# Tuning a minibinder against the UPF0235 protein ENJ46_01655

The starting design is a 63-residue minibinder that meets its target, the UPF0235 protein ENJ46_01655 from Robiginitomaculaceae, with two helices. All structures and binding outcomes described here come from computation, not measurement.

Target sequence: MAMPANPKDSPLQKAWRTDKEGVLLRIYLTPKASMDKVGEVFEHPSGAVIKASVRALPDKGKANQAIIKLLSKEFRRPKTSLDLVSGMQSRVKTVRFNGNSTEIAKLFEKRFLSGGLV

Starting design: PRFPSPEARAAWQAARQRFFDRHYPRYRAAAERRNGGRPLSPLQKERLDAEASRLFAEWYRRQ

Co-folded model of the target and the binder:
């Protein structure tokens, strides 16, 4: 992947996409980290992801629970509205945020896109 | 998601965790053998996880 010479020469890749039940967010999770943190967009070989870290051990159930809790807090959405769709054993995970897709996508745009309002 | 209760959702999640704990090492070993004994690439790991998730869903429906 080469850096674009001009922003208009490379489409902005999103780490999320809408579906009929809400928005799917792709995460690259680092467990056993020094802090719980939602980071920024990162180009992974499998596509764009949001980097995140959790202090929880890589024990599969614990890290998966921790990322749901972290995302719930970051976006002020109930934990029960978030589902781990894939990535039970992978650092690359897909989490569905159930709810109004337009509303949720705006939250992600505000948080992750460089077009933040000034 | 279409769980009739919070208890049903929790049971499903626990069953999925147990399924992965019990079966995923075997799926990974088989995939590595097909990969010439080499470690899986990041993309191959993601595909394997997605396949294991589908197998869990099929297994769970038959309960």
């Amino acid at each position: 992947m080469a850096m674009p010479a001009n922003p208009k020469d490379s489409p902005l890749q999103k780490a999320w996409r809408t579906d009929k039940e809400g928005v799917l967010l792709r995460i690259y999770l680092t467990p056993k980290a020094s802090m719980d943190k939602v980071g920024e967009v990162f180009e992974h070989p499998s596509g764009a992801v949001i980097k995140a870290s959790v202090r929880a051990l890589p024990d599969k159930g614990k890290a998966n629970q921790a990322i749901i809790k972290l995302l719930s807090k970051e976006f002020r959405r109930p934990k029960t509205s978030l589902d781990l769709v894939s990535g039970m054993q992978s650092r690359v995970k897909t989490v569905r945020f159930n709810g109004n897709s337009t509303e949720i996508a705006k939250l992600f745009e505000k948080r992750f896109l460089s077009g933040g309002l000034v | 998601p279409r769980f009739p209760s919070p208890e049903a959702r929790a049971a499903w999640q626990a069953a999925r965790q147990r399924f992965f704990d019990r079966h995923y090492p075997r799926y990974r070993a088989a995939a590595e053998r097909r990969n010439g004994g080499r470690p899986l690439s990041p993309l191959q790991k993601e595909r394997l996880d997605a396949e294991a998730s589908r197998l869990f869903a099929e297994w769970y429906r038959r309960q």

Along the binder's first helix, R9 and R16 hydrogen-bond to the backbone of a target strand, Q17 rests against target K60, and F20 and Y24 lean on the target loop running from G87 to R91. From the second helix, D49 reaches into that same loop, while E46 pairs with target R26. Each trial mutates the best design so far, the incumbent, and is judged against it.

Trial 1. E46S shortens a binder glutamate that forms a salt bridge with target R26, hydrogen-bonds to target S46 and lies against target V92. With this mutation, the binder is predicted to bind much less strongly. No reliable bound arrangement emerges. Serine is probably too small to span the gap to this part of the target, and the incumbent keeps its glutamate.

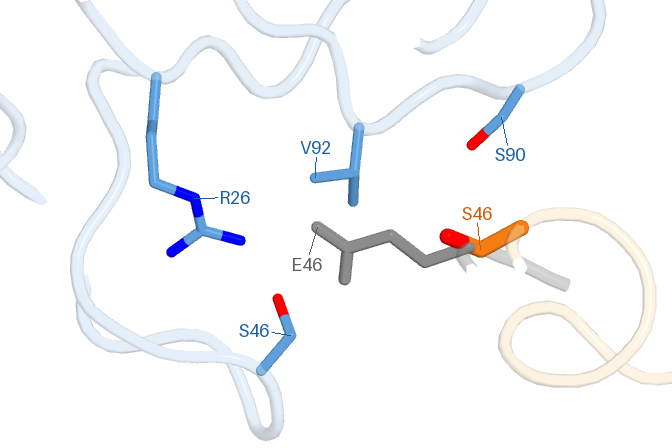
E46S near target R26, S46, S90 and V92, with the old side chain in gray, the new one in orange and the target's residues in blue. Dashes in these pictures mark polar contacts in a single prediction; some don't hold up in repeat predictions, and the text doesn't count them.

Trial 2. D49M replaces the aspartate that hydrogen-bonds to the backbone of target G87, M88, Q89 and S90. After the mutation, predicted affinity is far lower, and the binder's placement becomes uncertain. A carboxylate can accept hydrogen bonds from several backbone NH groups at once, which suits a loop curving around it. Methionine offers nothing comparable, the likely reason for the loss.

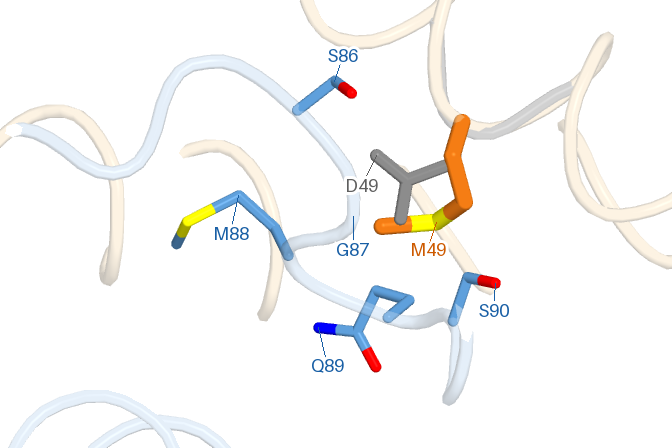
D49M beside target residues S86 to S90, with the variant laid onto the earlier design's pose.

Trial 3. R16A removes an arginine that hydrogen-bonds to the backbone of target L84 and rests against target M88. Relative to the incumbent, it seems to strongly disfavor complex formation in the prediction. The variant has no dependable docked position. Arginine plausibly does two jobs here, bonding to the strand with its tip and covering the methionine with its length, and alanine can do neither.

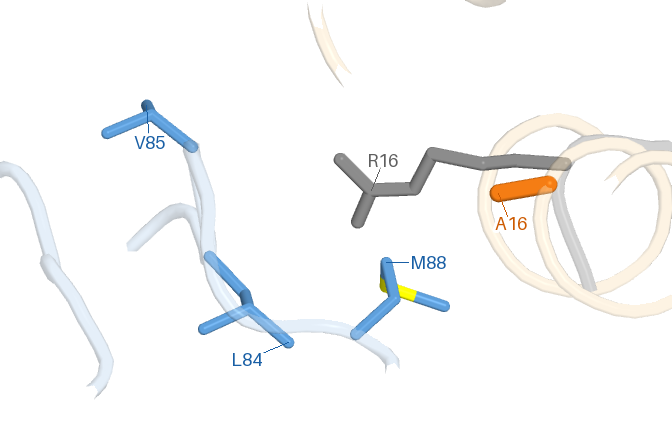
R16A near target L84, V85 and M88.

Trial 4. L43N puts a polar side chain in place of a second-helix leucine that only grazes target S46. The modelled variant should bind less tightly than the incumbent. The asparagine still brushes that serine, but binder E46 loses its hydrogen bond to it. Leucine favors helices more than asparagine does, so it may help hold this stretch of the binder in position.

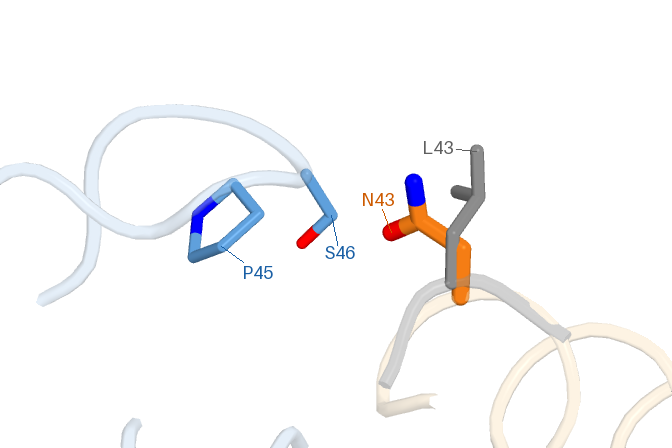
L43N beside target P45 and S46.

Trial 5. D49N swaps the aspartate bonded to the target's G87 to S90 backbone for its neutral counterpart. Predicted affinity is severely compromised, and no convincing complex forms in the model. Asparagine has nearly the same shape, but it loses the charge and turns one accepting oxygen into a donating NH2. That suggests the loop needs the carboxylate itself.

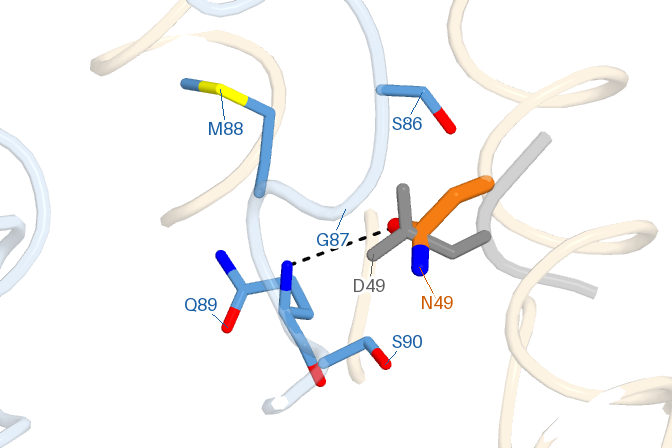
D49N beside target residues S86 to S90.

Trial 6. P1D changes the binder's first residue, a loop proline in faint contact with target D83. Predicted engagement of the target wanes, and the binding geometry is left unresolved. A negative charge near D83 could be repulsive, though so marginal a contact explains little.

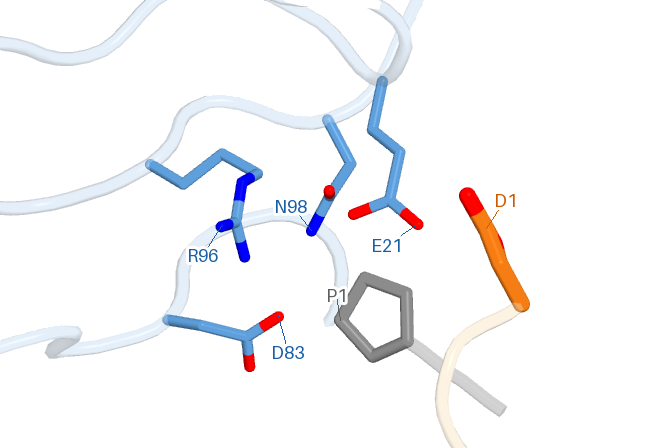
P1D near target E21, D83, R96 and N98, with the variant laid onto the earlier design's pose.

Trial 7. R9N and F20S arrive together on the first helix. R9 lies against target T80, hydrogen-bonds to the backbone of L82 and forms a salt bridge with D83, while F20 covers target M88 and Q89. With both mutations, the binder is expected to bind less strongly. The model cannot place it with confidence. Losing either a charge pair or an aromatic surface could be responsible, and this trial cannot separate them.

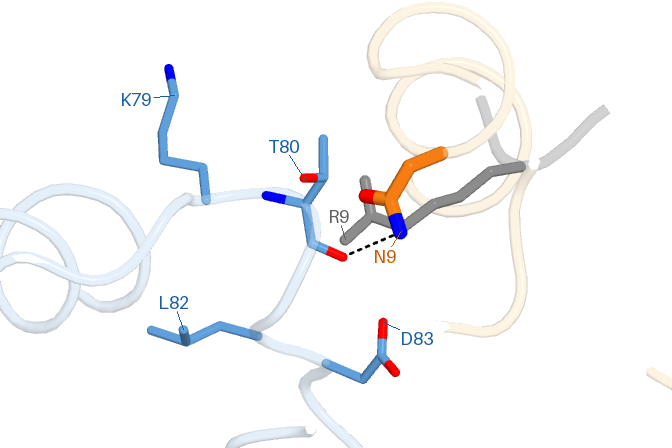
R9N, one of the two mutations, near target K79, T80, L82 and D83.

Trial 8. S53T adds a methyl group to a second-helix serine that lightly touches target V85 and S86. After this mutation, predicted affinity is higher. The threonine keeps only a glancing contact with V85, so the contacts do not account for the gain, though a little more nonpolar surface beside a valine may help. T53 joins the incumbent.

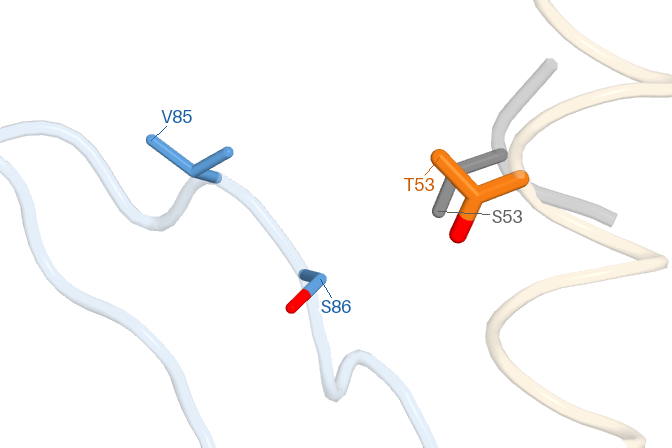
S53T beside target V85 and S86.

Trial 9. R9L and Y24E alter opposite ends of the first helix's contact face. In the incumbent, R9 hydrogen-bonds to the backbone of target T80 and L82 and pairs with D83, and Y24 rests on target Q89. Relative to the incumbent, the pair is predicted to disfavor complex formation heavily. No trustworthy pose results. Leucine cannot make arginine's polar bonds and glutamate lacks tyrosine's flat ring, so either or both may be at fault.

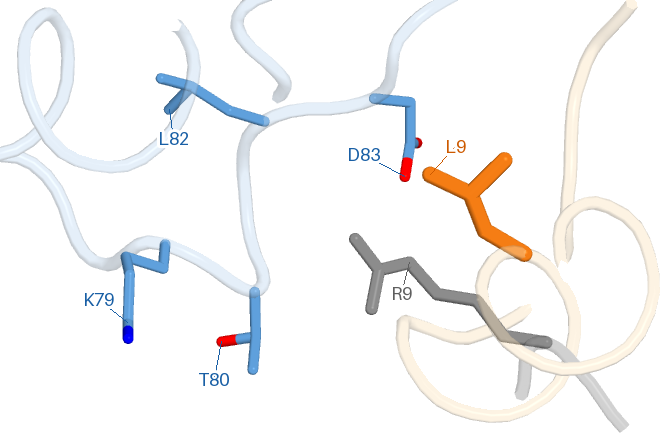
R9L, one of the two mutations, near target K79, T80, L82 and D83, with the variant laid onto the earlier design's pose.

Trial 10. D49L puts a branched hydrocarbon where the aspartate nestles against target G87 to S90 and bonds to their backbone. By prediction, the variant should bind far less tightly than the incumbent, and it finds no well-defined position on the target. Leucine roughly echoes aspartate's shape but would leave the loop's backbone without a partner. Together with methionine and asparagine, it points to a need for charged hydrogen-bond acceptors.

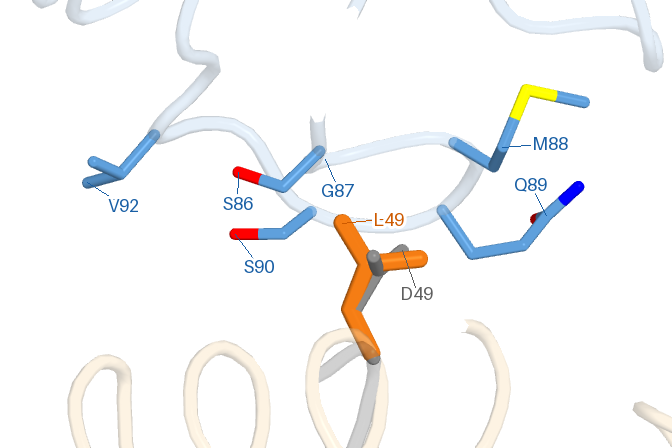
D49L near target S86 to S90 and V92, with the variant laid onto the earlier design's pose.

Trial 11. F20Y adds a hydroxyl to the ring that covers target M88 and Q89. Predicted affinity is badly compromised. The tyrosine still touches both residues, but binder D49 no longer sits snugly against target S90. The hydroxyl may crowd the loop or be costly to bury, although the small change in contacts does not fully explain so large a drop.

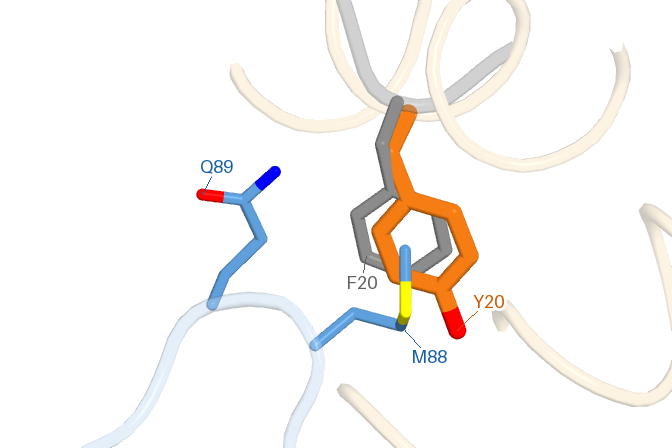
F20Y against target M88 and Q89.

Trial 12. R16H and D49N change one residue on each helix: the arginine contacting target L84 and M88, and the aspartate bonded to the G87 to S90 backbone. Modelled engagement of the target wanes sharply, with no credible bound arrangement. D49N was already very damaging alone, so the result says little about histidine, even if its shorter reach looks ill suited to the L84 backbone.

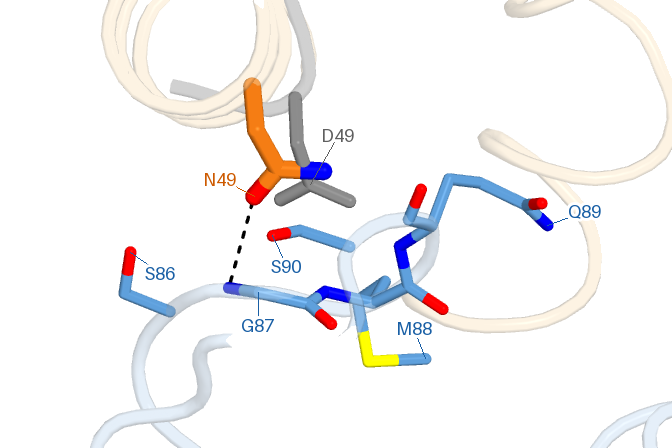
D49N, one of the two mutations, beside target residues S86 to S90.

Trial 13. K45E reverses the charge of a second-helix lysine that has no persistent contact with the target. With this mutation, the binder is predicted to bind more strongly. The glutamate forms a salt bridge with target R91, so the likely gain comes from turning a like charge near that arginine into an opposite one. E45 is carried forward alongside T53.

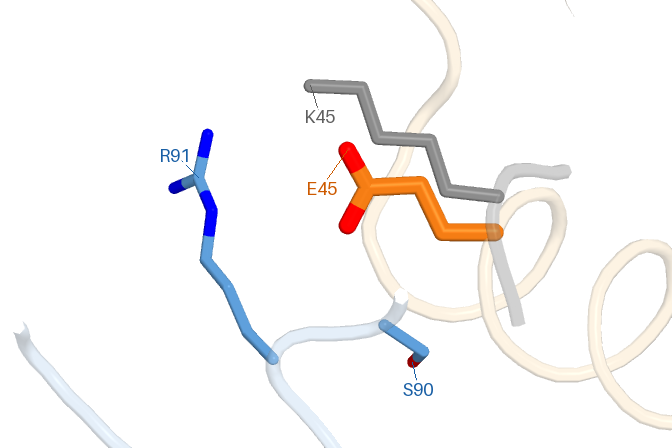
K45E near target S90 and R91.

Trial 14. Y24N replaces the tyrosine resting on target Q89 with a small amide. After the mutation, computed affinity is much lower, and the binder's position is no longer well determined. This time position 24 changes alone, so the tyrosine appears to matter in its own right. Its broad ring probably gives Q89 a surface that neither asparagine nor the earlier glutamate provides.

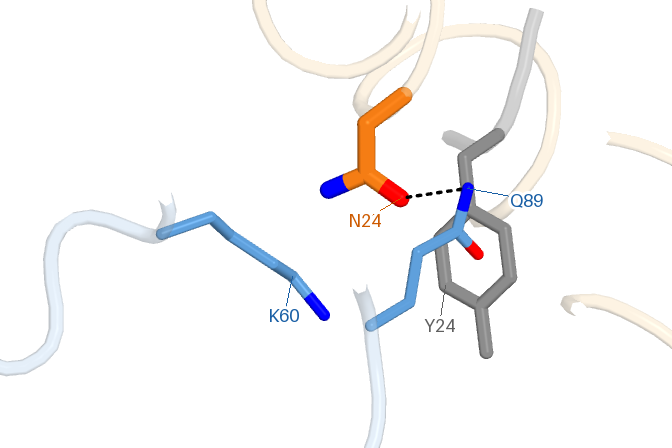
Y24N near target K60 and Q89.

Trial 15. F20M trades the ring over target M88 and Q89 for a flexible nonpolar chain. Relative to the incumbent, it seems to disfavor the modelled complex. Methionine keeps the M88 contact but not the one with Q89. Meanwhile, binder D49 moves against Q89 and loses its hydrogen bond to the S90 backbone. As with tyrosine, a change at position 20 disturbs D49, hinting that phenylalanine helps seat the loop around the aspartate.

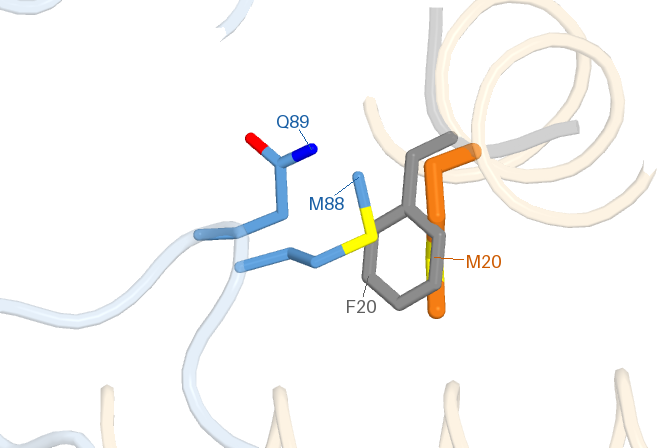
F20M near target M88 and Q89.

Trial 16. P42T and E46Y both fall on the second helix. P42 lies against target Y28, and E46 contacts target R26, S46 and V92. The double variant should, by prediction, bind more tightly than the incumbent. T42 keeps the Y28 contact, adds one with target R91 and hydrogen-bonds to target H44. Y46 gives up the salt bridge and hydrogen bond but lies against target S46 and V92, and binder D49 gains contact with Q89. Neither mutation can be credited alone, but the R26 salt bridge is evidently dispensable in this combination. Both enter the incumbent.

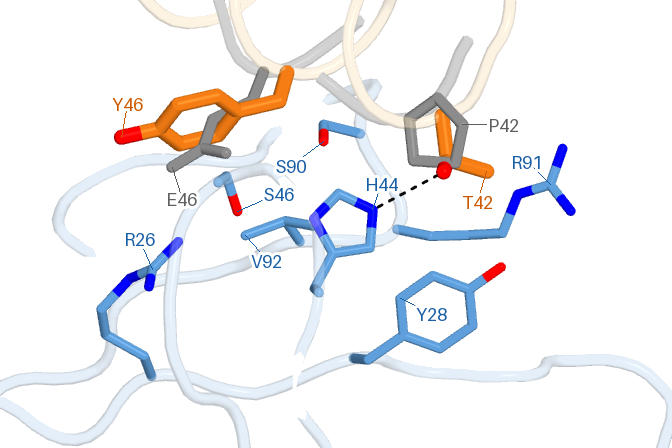
E46Y and P42T among target R26, Y28, H44, S46, S90, R91 and V92.

Trial 17. Y46D puts a short acid in place of the tyrosine lying against target S46 and V92. Predicted affinity is heavily compromised. The aspartate hydrogen-bonds to target S90 but loses both of tyrosine's contacts and makes no salt bridge with R26. Binder T42 loses touch with Y28, and D49 trades contact with Q89 for M88. Reach seems to matter more than charge here: glutamate and tyrosine both extend to V92, whereas the short serine and aspartate both fare poorly.

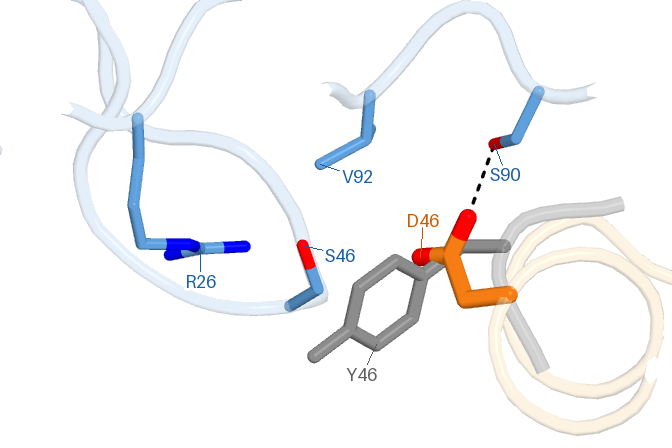
Y46D near target R26, S46, S90 and V92.

The best design overall is the one from trial 16, carrying P42T, K45E, E46Y and S53T. It is predicted to bind far better than the start, and its interface is modelled with confidence.

Final design: PRFPSPEARAAWQAARQRFFDRHYPRYRAAAERRNGGRPLSTLQEYRLDAEATRLFAEWYRRQ

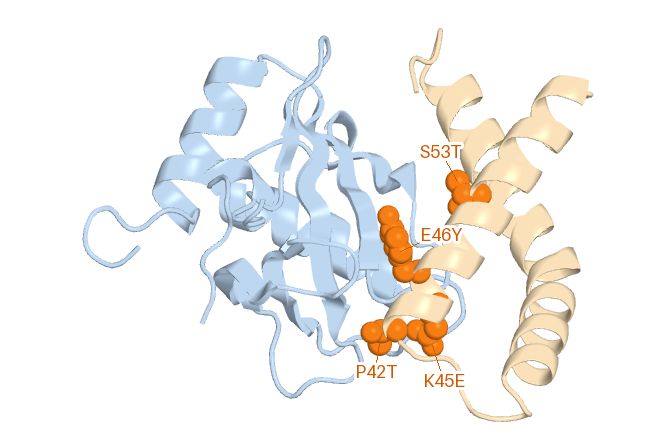
The whole final complex, with the target in pale blue, the binder in pale orange and the side chains that differ from the start as orange spheres.

The predictions favor a binder built around the target's G87 to S90 loop. Binder position 49 wants aspartate to bond with that backbone, and neither a neutral amide nor a nonpolar chain substitutes. Phenylalanine at 20 and tyrosine at 24 cover the loop's M88 and Q89. Avoid a hydroxyl or a flexible chain at 20, and a small polar residue at 24. Along the target strand, the predictions favor arginine at 16 for the L84 backbone. Arginine at 9, facing L82 and D83, also looks worth keeping, though it was only changed alongside other residues.

On the second helix, the predictions favor glutamate over lysine at 45, opposite target R91, and a side chain at 46 long enough to reach target V92, so avoid serine or aspartate there. The best combination found pairs tyrosine at 46 with threonine at 42, next to target Y28 and H44. At the margins, the preferences are less well explained: threonine over serine at 53, leucine over asparagine at 43, and proline over aspartate at the first position.